The target was the transcription regulator PadR N-terminal domain-containing protein.

Target sequence: MHDLTGFQRDVLYAIAGHDEPHGLAIKDELENYYETEILAGRLYPNLDTLVDKGLVEKGTVDRRTNSYSLTRRGRRETEARREWEQQYVGELLVDS

Starting minibinder sequence: SLDHLSLDELLEFAKWLRDNDSDHAGFASFLIYDIENGKLSDETYRYGIFRLRESVRKNPDDGFLRRLAARQ

Here is the predicted structure of the unmutated complex.
């Protein structure tokens, strides 16, 4: 998690929030959150990186559709990051 | 050099990628769409070229890729 960009973390969260999303579903989720277009040339290299780091597993739904899921390591690291964040911003939000 | 591919040539490659590389078919579909609808960004173009270079490296004997590379 510490060696990921903010965009790569957002991609991980988008995958975690869906049941094996394909690239279109990830793209749509991030576009809704960012309120701007997410270019395929931005999304797919970052998905490649997450697969290479062992955080995401790429599957094939059919010849023309890829799916993505968190690996066991991807799930553990995402959960650990959320818990770490909650230590700091959770108390901030309660105090406001 | 592959840095000077025309949009028509890139579209030919995107269709080859969709049909011959299941691991990158999802990207290939977006690349086709972006080219056909006149919305291809520089960032998507550059990644398309990267995919082409990787495809040539992994498939040195492919007839289509060899002919595409020879036009450069």
């Amino acid at each position: 998690m510490h060696d990921l960009t903010g965009f790569q973390r957002d991609v991980l969260y988008a995958i975690a929030g869906h049941d094996e999303p394909h690239g279109l579903a990830i793209k749509d989720e991030l576009e809704n959150y960012y309120e701007t277009e997410i270019l395929a040339g931005r999304l797919y290299p970052n998905l490649d990186t997450l697969v290479d780091k062992g955080l995401v597993e790429k599957g094939t739904v059919d010849r023309r559709t890829n799916s993505y899921s968190l690996t066991r390591r991807g799930r553990r690291e995402t959960e650990a990051r959320r818990e770490w964040e909650q230590q700091y911003v959770g108390e901030l939000l309660v105090d406001s | 050099s592959l840095d000077h591919l025309s949009l028509d040539e890139l579209l030919e490659f995107a269709k080859w990628l969709r049909d011959n590389d299941s691991d990158h078919a999802g990207f290939a579909s977006f690349l086709i769409y972006d080219i056909e609808n006149g919305k291809l960004s520089d960032e998507t173009y550059r990644y398309g070229i990267f995919r082409l270079r990787e495809s040539v490296r992994k498939n040195p004997d492919d007839g289509f890729l060899r002919r595409l590379a020879a036009r450069q």

All structures and effects described here were computed from models of the binding interface, not measured.

## Mutant 1: S22A

S22A was predicted to be harmless. This binder loop position hydrogen-bonded to target Asn66 through its backbone, which alanine did as well as serine, so the hydroxyl appeared dispensable. The starting design remained the current lead.

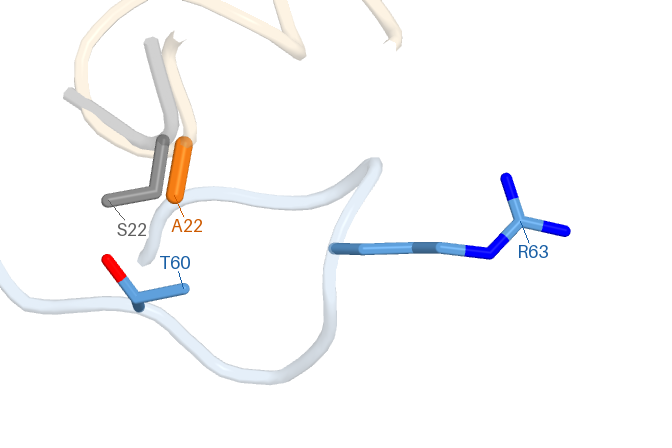
S22A near target Thr60 and Arg63, with the old side chain gray, the new one orange and target residues blue. Only one of the repeated predictions is pictured each time, with dashes for its possible hydrogen bonds; the discussion ignores those that don't recur across predictions.

## Mutant 2: A25E, F27Y

A25E with F27Y was strongly disfavored by the calculation. In the binder's second helix, Ala25 had rested against target Arg64, and Phe27 against target Ala40 and Tyr44. The mutant could not be placed reliably on the target, so neither replacement could be singled out, and both were dropped.

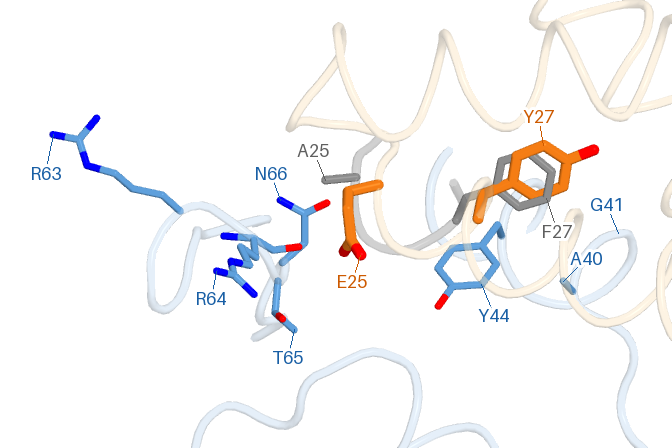
F27Y and A25E near target Ala40, Tyr44 and Arg64.

## Mutant 3: K39R

K39R left predicted binding essentially unchanged. Binder Lys39, in a loop, had no persistent partner, whereas arginine formed a salt bridge with target Glu37. Exposed ion pairs compete with water, which might explain the lack of benefit. Lysine was retained.

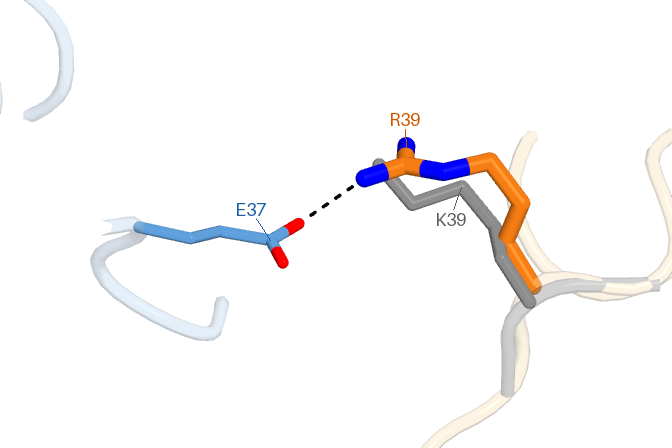
K39R beside target Glu37.

## Mutant 4: F27H, K39E

Combining F27H and K39E was predicted to diminish binding sharply. No dependable complex emerged, and the pair was discarded. Histidine put a more polar ring where binder Phe27 had met target Ala40 and Tyr44, while glutamate added negative charge within possible reach of target Glu37. Either could have contributed.

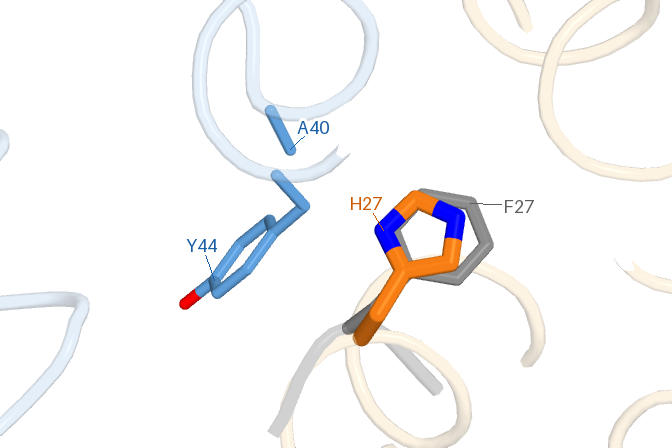
F27H near target Ala40 and Tyr44.

## Mutant 5: A25V, F27Q

The A25V, F27Q mutant was expected to be a much weaker binder. Its placement was uncertain, and it was set aside. Branched valine may have fitted poorly against target Arg64, and glutamine lacked the ring that had contacted target Ala40 and Tyr44.

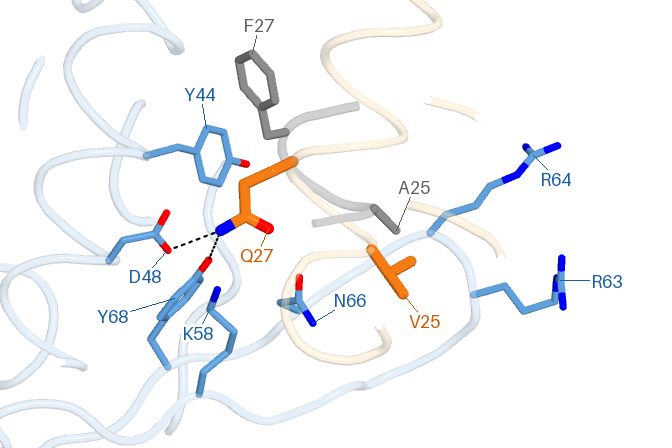
F27Q and A25V near target Tyr44, Arg64 and Asn66.

## Mutant 6: S22P, F27Y, T44D

S22P, F27Y and T44D together were predicted to be very harmful. The model found no convincing arrangement, and none was kept. Proline constrained the backbone that had bonded to target Asn66, tyrosine added a hydroxyl to the ring at binder position 27, and aspartate displaced Thr44, a third-helix residue bonded to the backbone of target Gly41. Every mutant lacking Phe27 had so far fared badly, although each carried other replacements.

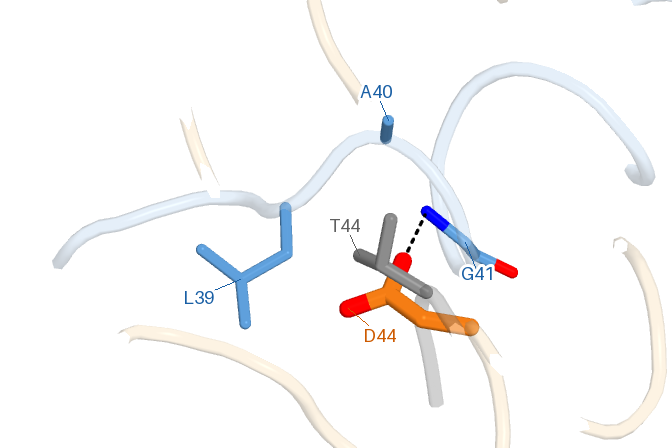
T44D near target Leu39, Ala40 and Gly41.

## Mutant 7: E43S

E43S was predicted to boost binding. Glu43, in the binder's third helix, had lain against target Gly41 and Arg42 without forming a salt bridge, and serine touched only Gly41. Removing a bulky, unpaired charge may have eased the fit. This mutant became the current lead.

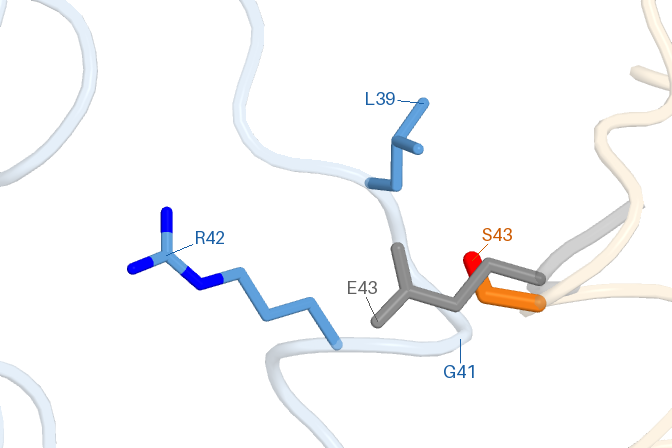
E43S near target Leu39, Gly41 and Arg42.

## Mutant 8: D23G, H24L

With D23G and H24L, predicted binding was reduced. In the binder loop, glycine preserved the backbone hydrogen bond to target Lys58, and leucine, like histidine, only grazed target Lys58 and Asn66. Binder Arg51 even gained a salt bridge with target Asp48. The contacts did not explain the decline, and the pair was not adopted.

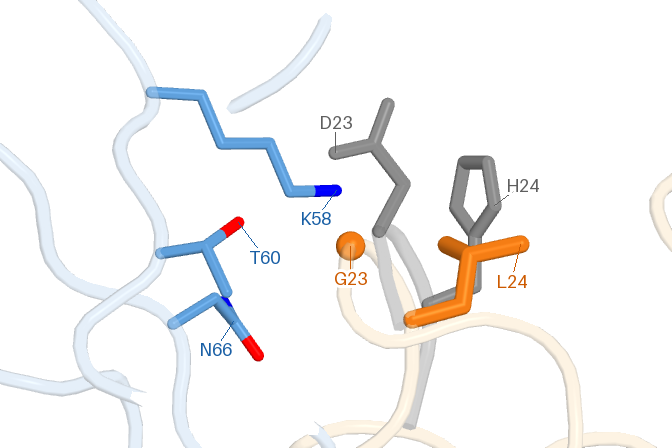
D23G and H24L near target Lys58, Thr60 and Asn66.

## Mutant 9: D23T, G26D

The calculation favored D23T with G26D. Binder Thr23 kept the backbone bond to target Lys58. In the second helix, where glycine had made little contact, Asp26 hydrogen-bonded to the backbones of target Gly23 and Asn66 and nestled against target Tyr44 and Asn66. The backbones of binder Ala25 and Asp26 also bonded to Asn66. This network was a plausible source of the gain, though the replacements were not separated here. Both entered the current lead.

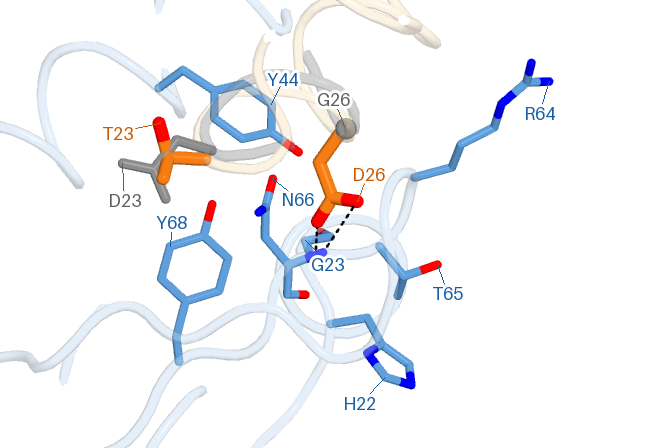
G26D and D23T near target Gly23, Tyr44, Thr65 and Asn66.

## Mutant 10: T23Y, H24Q, F30D

Predicted binding improved with T23Y, H24Q and F30D. Binder Tyr23 lay against target Lys58 and made backbone hydrogen bonds to it and to Asn66, while binder Gln24 also bonded to Lys58. In the second helix, Phe30 had covered target Leu24, Lys27, Ala40 and Tyr44. Asp30 instead formed a salt bridge with Lys27 and both touched and hydrogen-bonded to Tyr44, suggesting that this patch suited polar partners. Binder Ala25 and Asp26 also gained packing on target Thr65 and Gly23, respectively. The replacements shared the credit and were all carried forward.

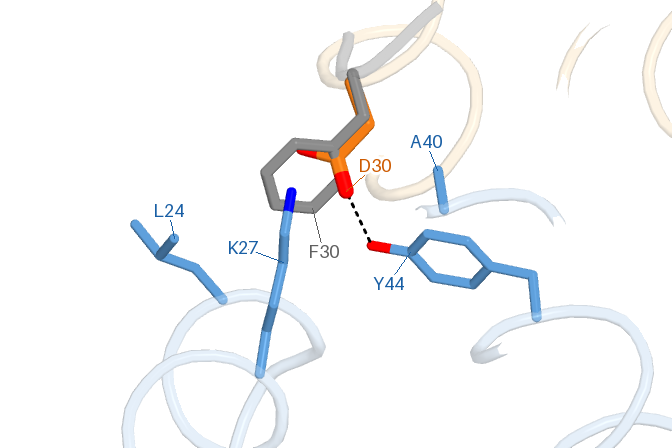
F30D near target Leu24, Lys27, Ala40 and Tyr44.

## Mutant 11: Y23R, F50I, R51M

Y23R, F50I and R51M were jointly predicted to be harmful. Binder Arg23 still engaged target Lys58, but brought like charge to it and lost the backbone bond to target Asn66. In the third helix, isoleucine gave up a marginal contact with target Asp48, and methionine abolished the salt bridge to it. Either electrostatic change might have mattered, and the current lead stood.

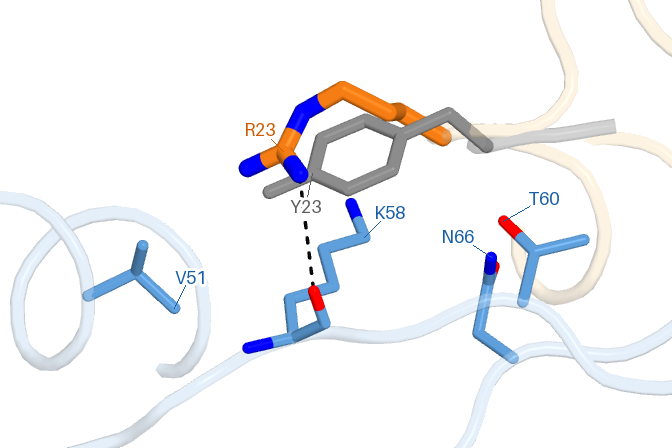
Y23R near target Lys58, Thr60 and Asn66.

## Mutant 12: D30Y

D30Y was predicted to diminish binding. Tyrosine leaned on target Leu24, Lys27 and Tyr44, but forfeited the salt bridge to Lys27 and the hydrogen bond to Tyr44. Binder Asp26 also lost its packing against target Gly23. Aromatic bulk apparently could not compensate for the polar pairing, and aspartate stayed.

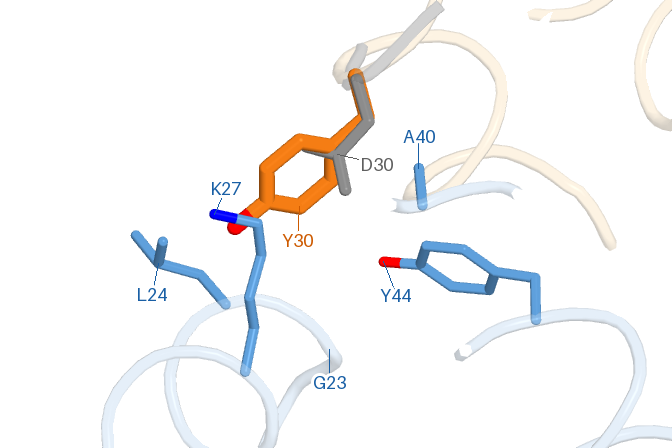
D30Y near target Leu24, Lys27 and Tyr44.

## Mutant 13: R18N, T44S

R18N plus T44S greatly reduced predicted binding. Arg18, in the binder's first helix, had packed against target Arg64 despite their like charges, whereas asparagine found no lasting partner. The binder adopted a different orientation, with its Ser44 touching target Leu24 instead of bonding to the backbone of target Gly41. Either original residue may have helped position the binder, and both were retained.

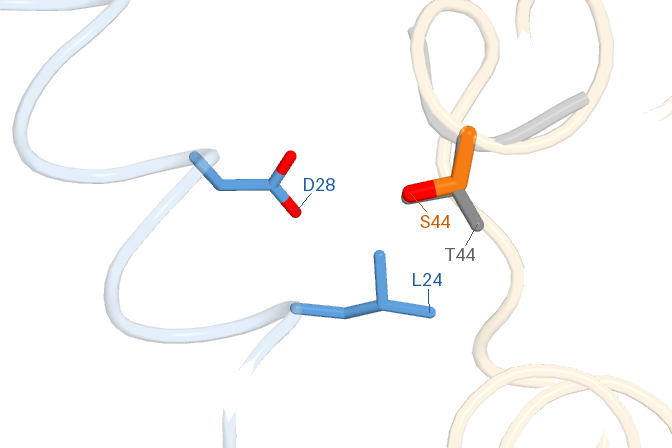
T44S near target Leu24 and Asp28, with the old binder superimposed on the new pose.

## Mutant 14: D19E, S22F, D30N

The mutant carrying D19E, S22F and D30N was expected to be a weaker binder. Binder Glu19 exchanged a backbone bond to target Arg63 for a salt bridge. Binder Phe22 packed on Arg63 and added a backbone bond to target Thr60 while keeping that to Asn66. Binder Asn30, however, merely rested on target Ala40 and Tyr44, without aspartate's salt bridge or hydrogen bond. That loss may have outweighed the additions, and the set was dropped.

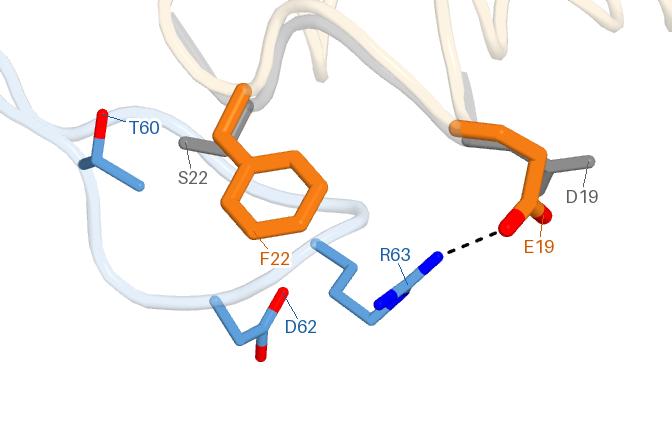
S22F and D19E near target Thr60, Asp62 and Arg63.

## Mutant 15: D26G

Reverting with D26G was strongly disfavored by the calculation. Binder Asp26 had bonded to the backbones of target Gly23 and Asn66, whereas glycine only brushed target Asn66 and Tyr68. The binder shifted: its Asp19 and Ser22 lost their backbone bonds, and its Tyr23 moved from packing on target Lys58 to contacting Asp48 and Asp52. Binder Asp30 now bonded to the Gly23 backbone. This isolated replacement marked Asp26 as a likely anchor, and it remained in place.

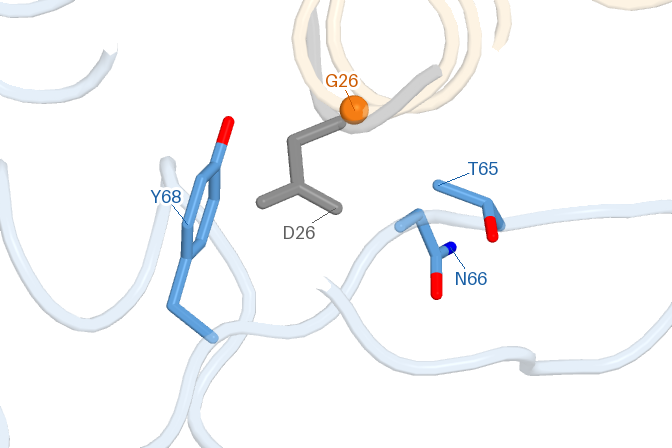
D26G near target Thr65, Asn66 and Tyr68, with the old binder overlaid on the new pose.

## Mutant 16: F27L, D30T, S41N

F27L, D30T and S41N together reduced predicted binding. Binder Leu27 no longer held contact with target Ala40 and Tyr44, and Thr30 scarcely reached them, losing the salt bridge to target Lys27. Binder Asn41, in a loop, touched target Leu39 as serine had. Contacts elsewhere were reshuffled, including loss of a salt bridge that binder Lys39 had by then formed with target Glu37. Weakened contact around target Tyr44 was a plausible cause, and the current lead was kept.

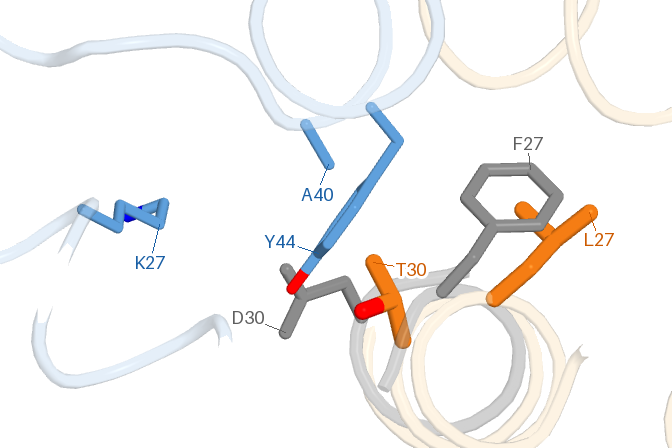
D30T and F27L near target Lys27, Ala40 and Tyr44.

## Mutant 17: Q24D

Q24D was predicted to be harmful. The binder loop traded a hydrogen bond to target Lys58 for a salt bridge, so the contacts alone did not account for the result. The shorter, charged side chain may have cost more to strip of water than it recovered. Glutamine was retained.

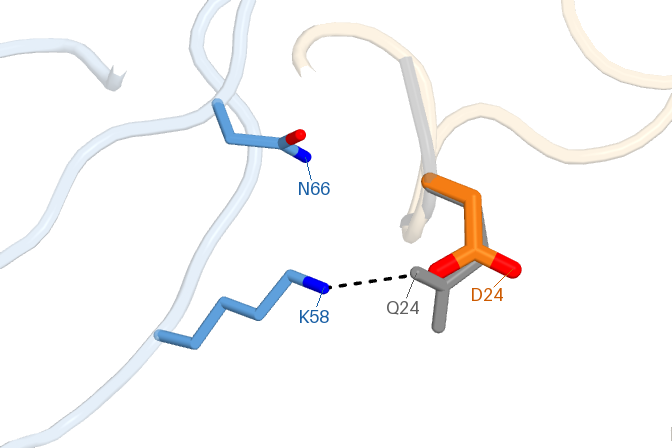
Q24D near target Lys58 and Asn66.

## Mutant 18: N20S, Y23K

N20S with Y23K was predicted to diminish binding severely. Position 20, in the binder's first helix, had no consistent target contact before or after. Binder Lys23 lost tyrosine's interactions with target Lys58 and Asn66, and the binder settled differently. Repulsion from Lys58 would fit both this and the earlier arginine mutant, though neither isolated the position. The pair was discarded.

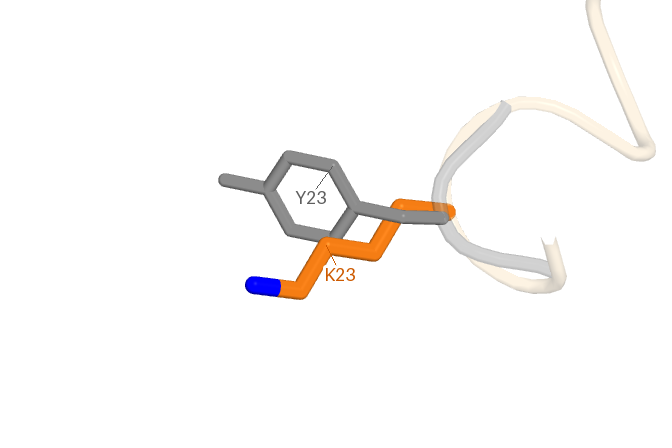
Y23K with the old binder superimposed on the new pose and no target residue close enough to draw.

## Mutant 19: D34F

D34F was expected to give a far weaker binder. Asp34, in the binder's second helix, had made only glancing contact with target Ala40, yet phenylalanine left the complex without a reliable arrangement. The contacts offered no explanation, although crowding or an effect on the binder's fold was possible. Aspartate was kept.

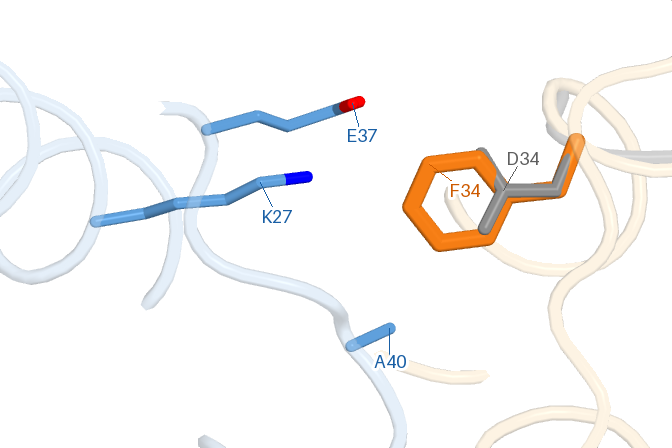
D34F near target Lys27, Glu37 and Ala40, with the mutant overlaid on the earlier design's pose.

## Final design and target preferences

The best design was mutant 10, which differed from the start by D23Y, H24Q, G26D, F30D and E43S. It was expected to be a much stronger binder, and its interface was modelled with confidence.

Final sequence: SLDHLSLDELLEFAKWLRDNDSYQADFASDLIYDIENGKLSDSTYRYGIFRLRESVRKNPDDGFLRRLAARQ

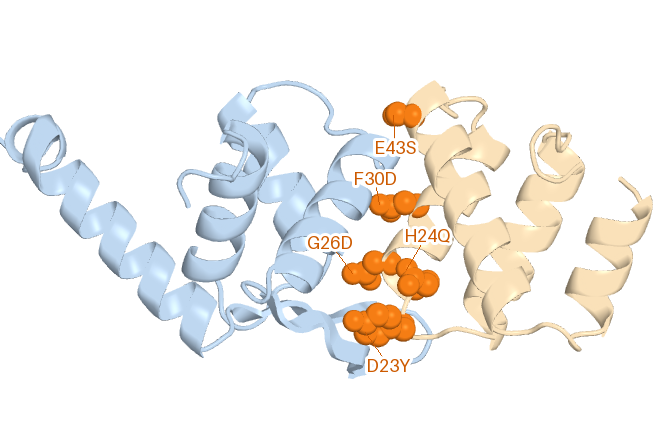
The final complex, with the target pale blue, the binder pale orange and side chains differing from the start as orange spheres.

The predictions favored a polar core in the binder's second helix: Asp26 bonding to the backbones of target Gly23 and Asn66, and Asp30 pairing with target Lys27 and Tyr44. Beside these, they supported keeping aromatic Phe27 against target Ala40 and Tyr44, although it was never replaced alone.

The preceding binder loop engaged target Lys58 and Asn66 largely through its backbone, with uncharged Tyr23 and Gln24 in the preferred combination. In the third helix, small Ser43 was favored beside target Gly41. Binder Arg18, Ala25, Thr44 and Arg51 seemed worth preserving on evidence from combined replacements, while Tyr47, against target Tyr44, Pro45 and Asp48, went untested.

The calculations argued against glycine at binder position 26, tyrosine at 30, aspartate at 24 and phenylalanine at 34, and less directly against positive charge at 23 or other neutral residues at 30. An added salt bridge did not by itself improve predicted binding.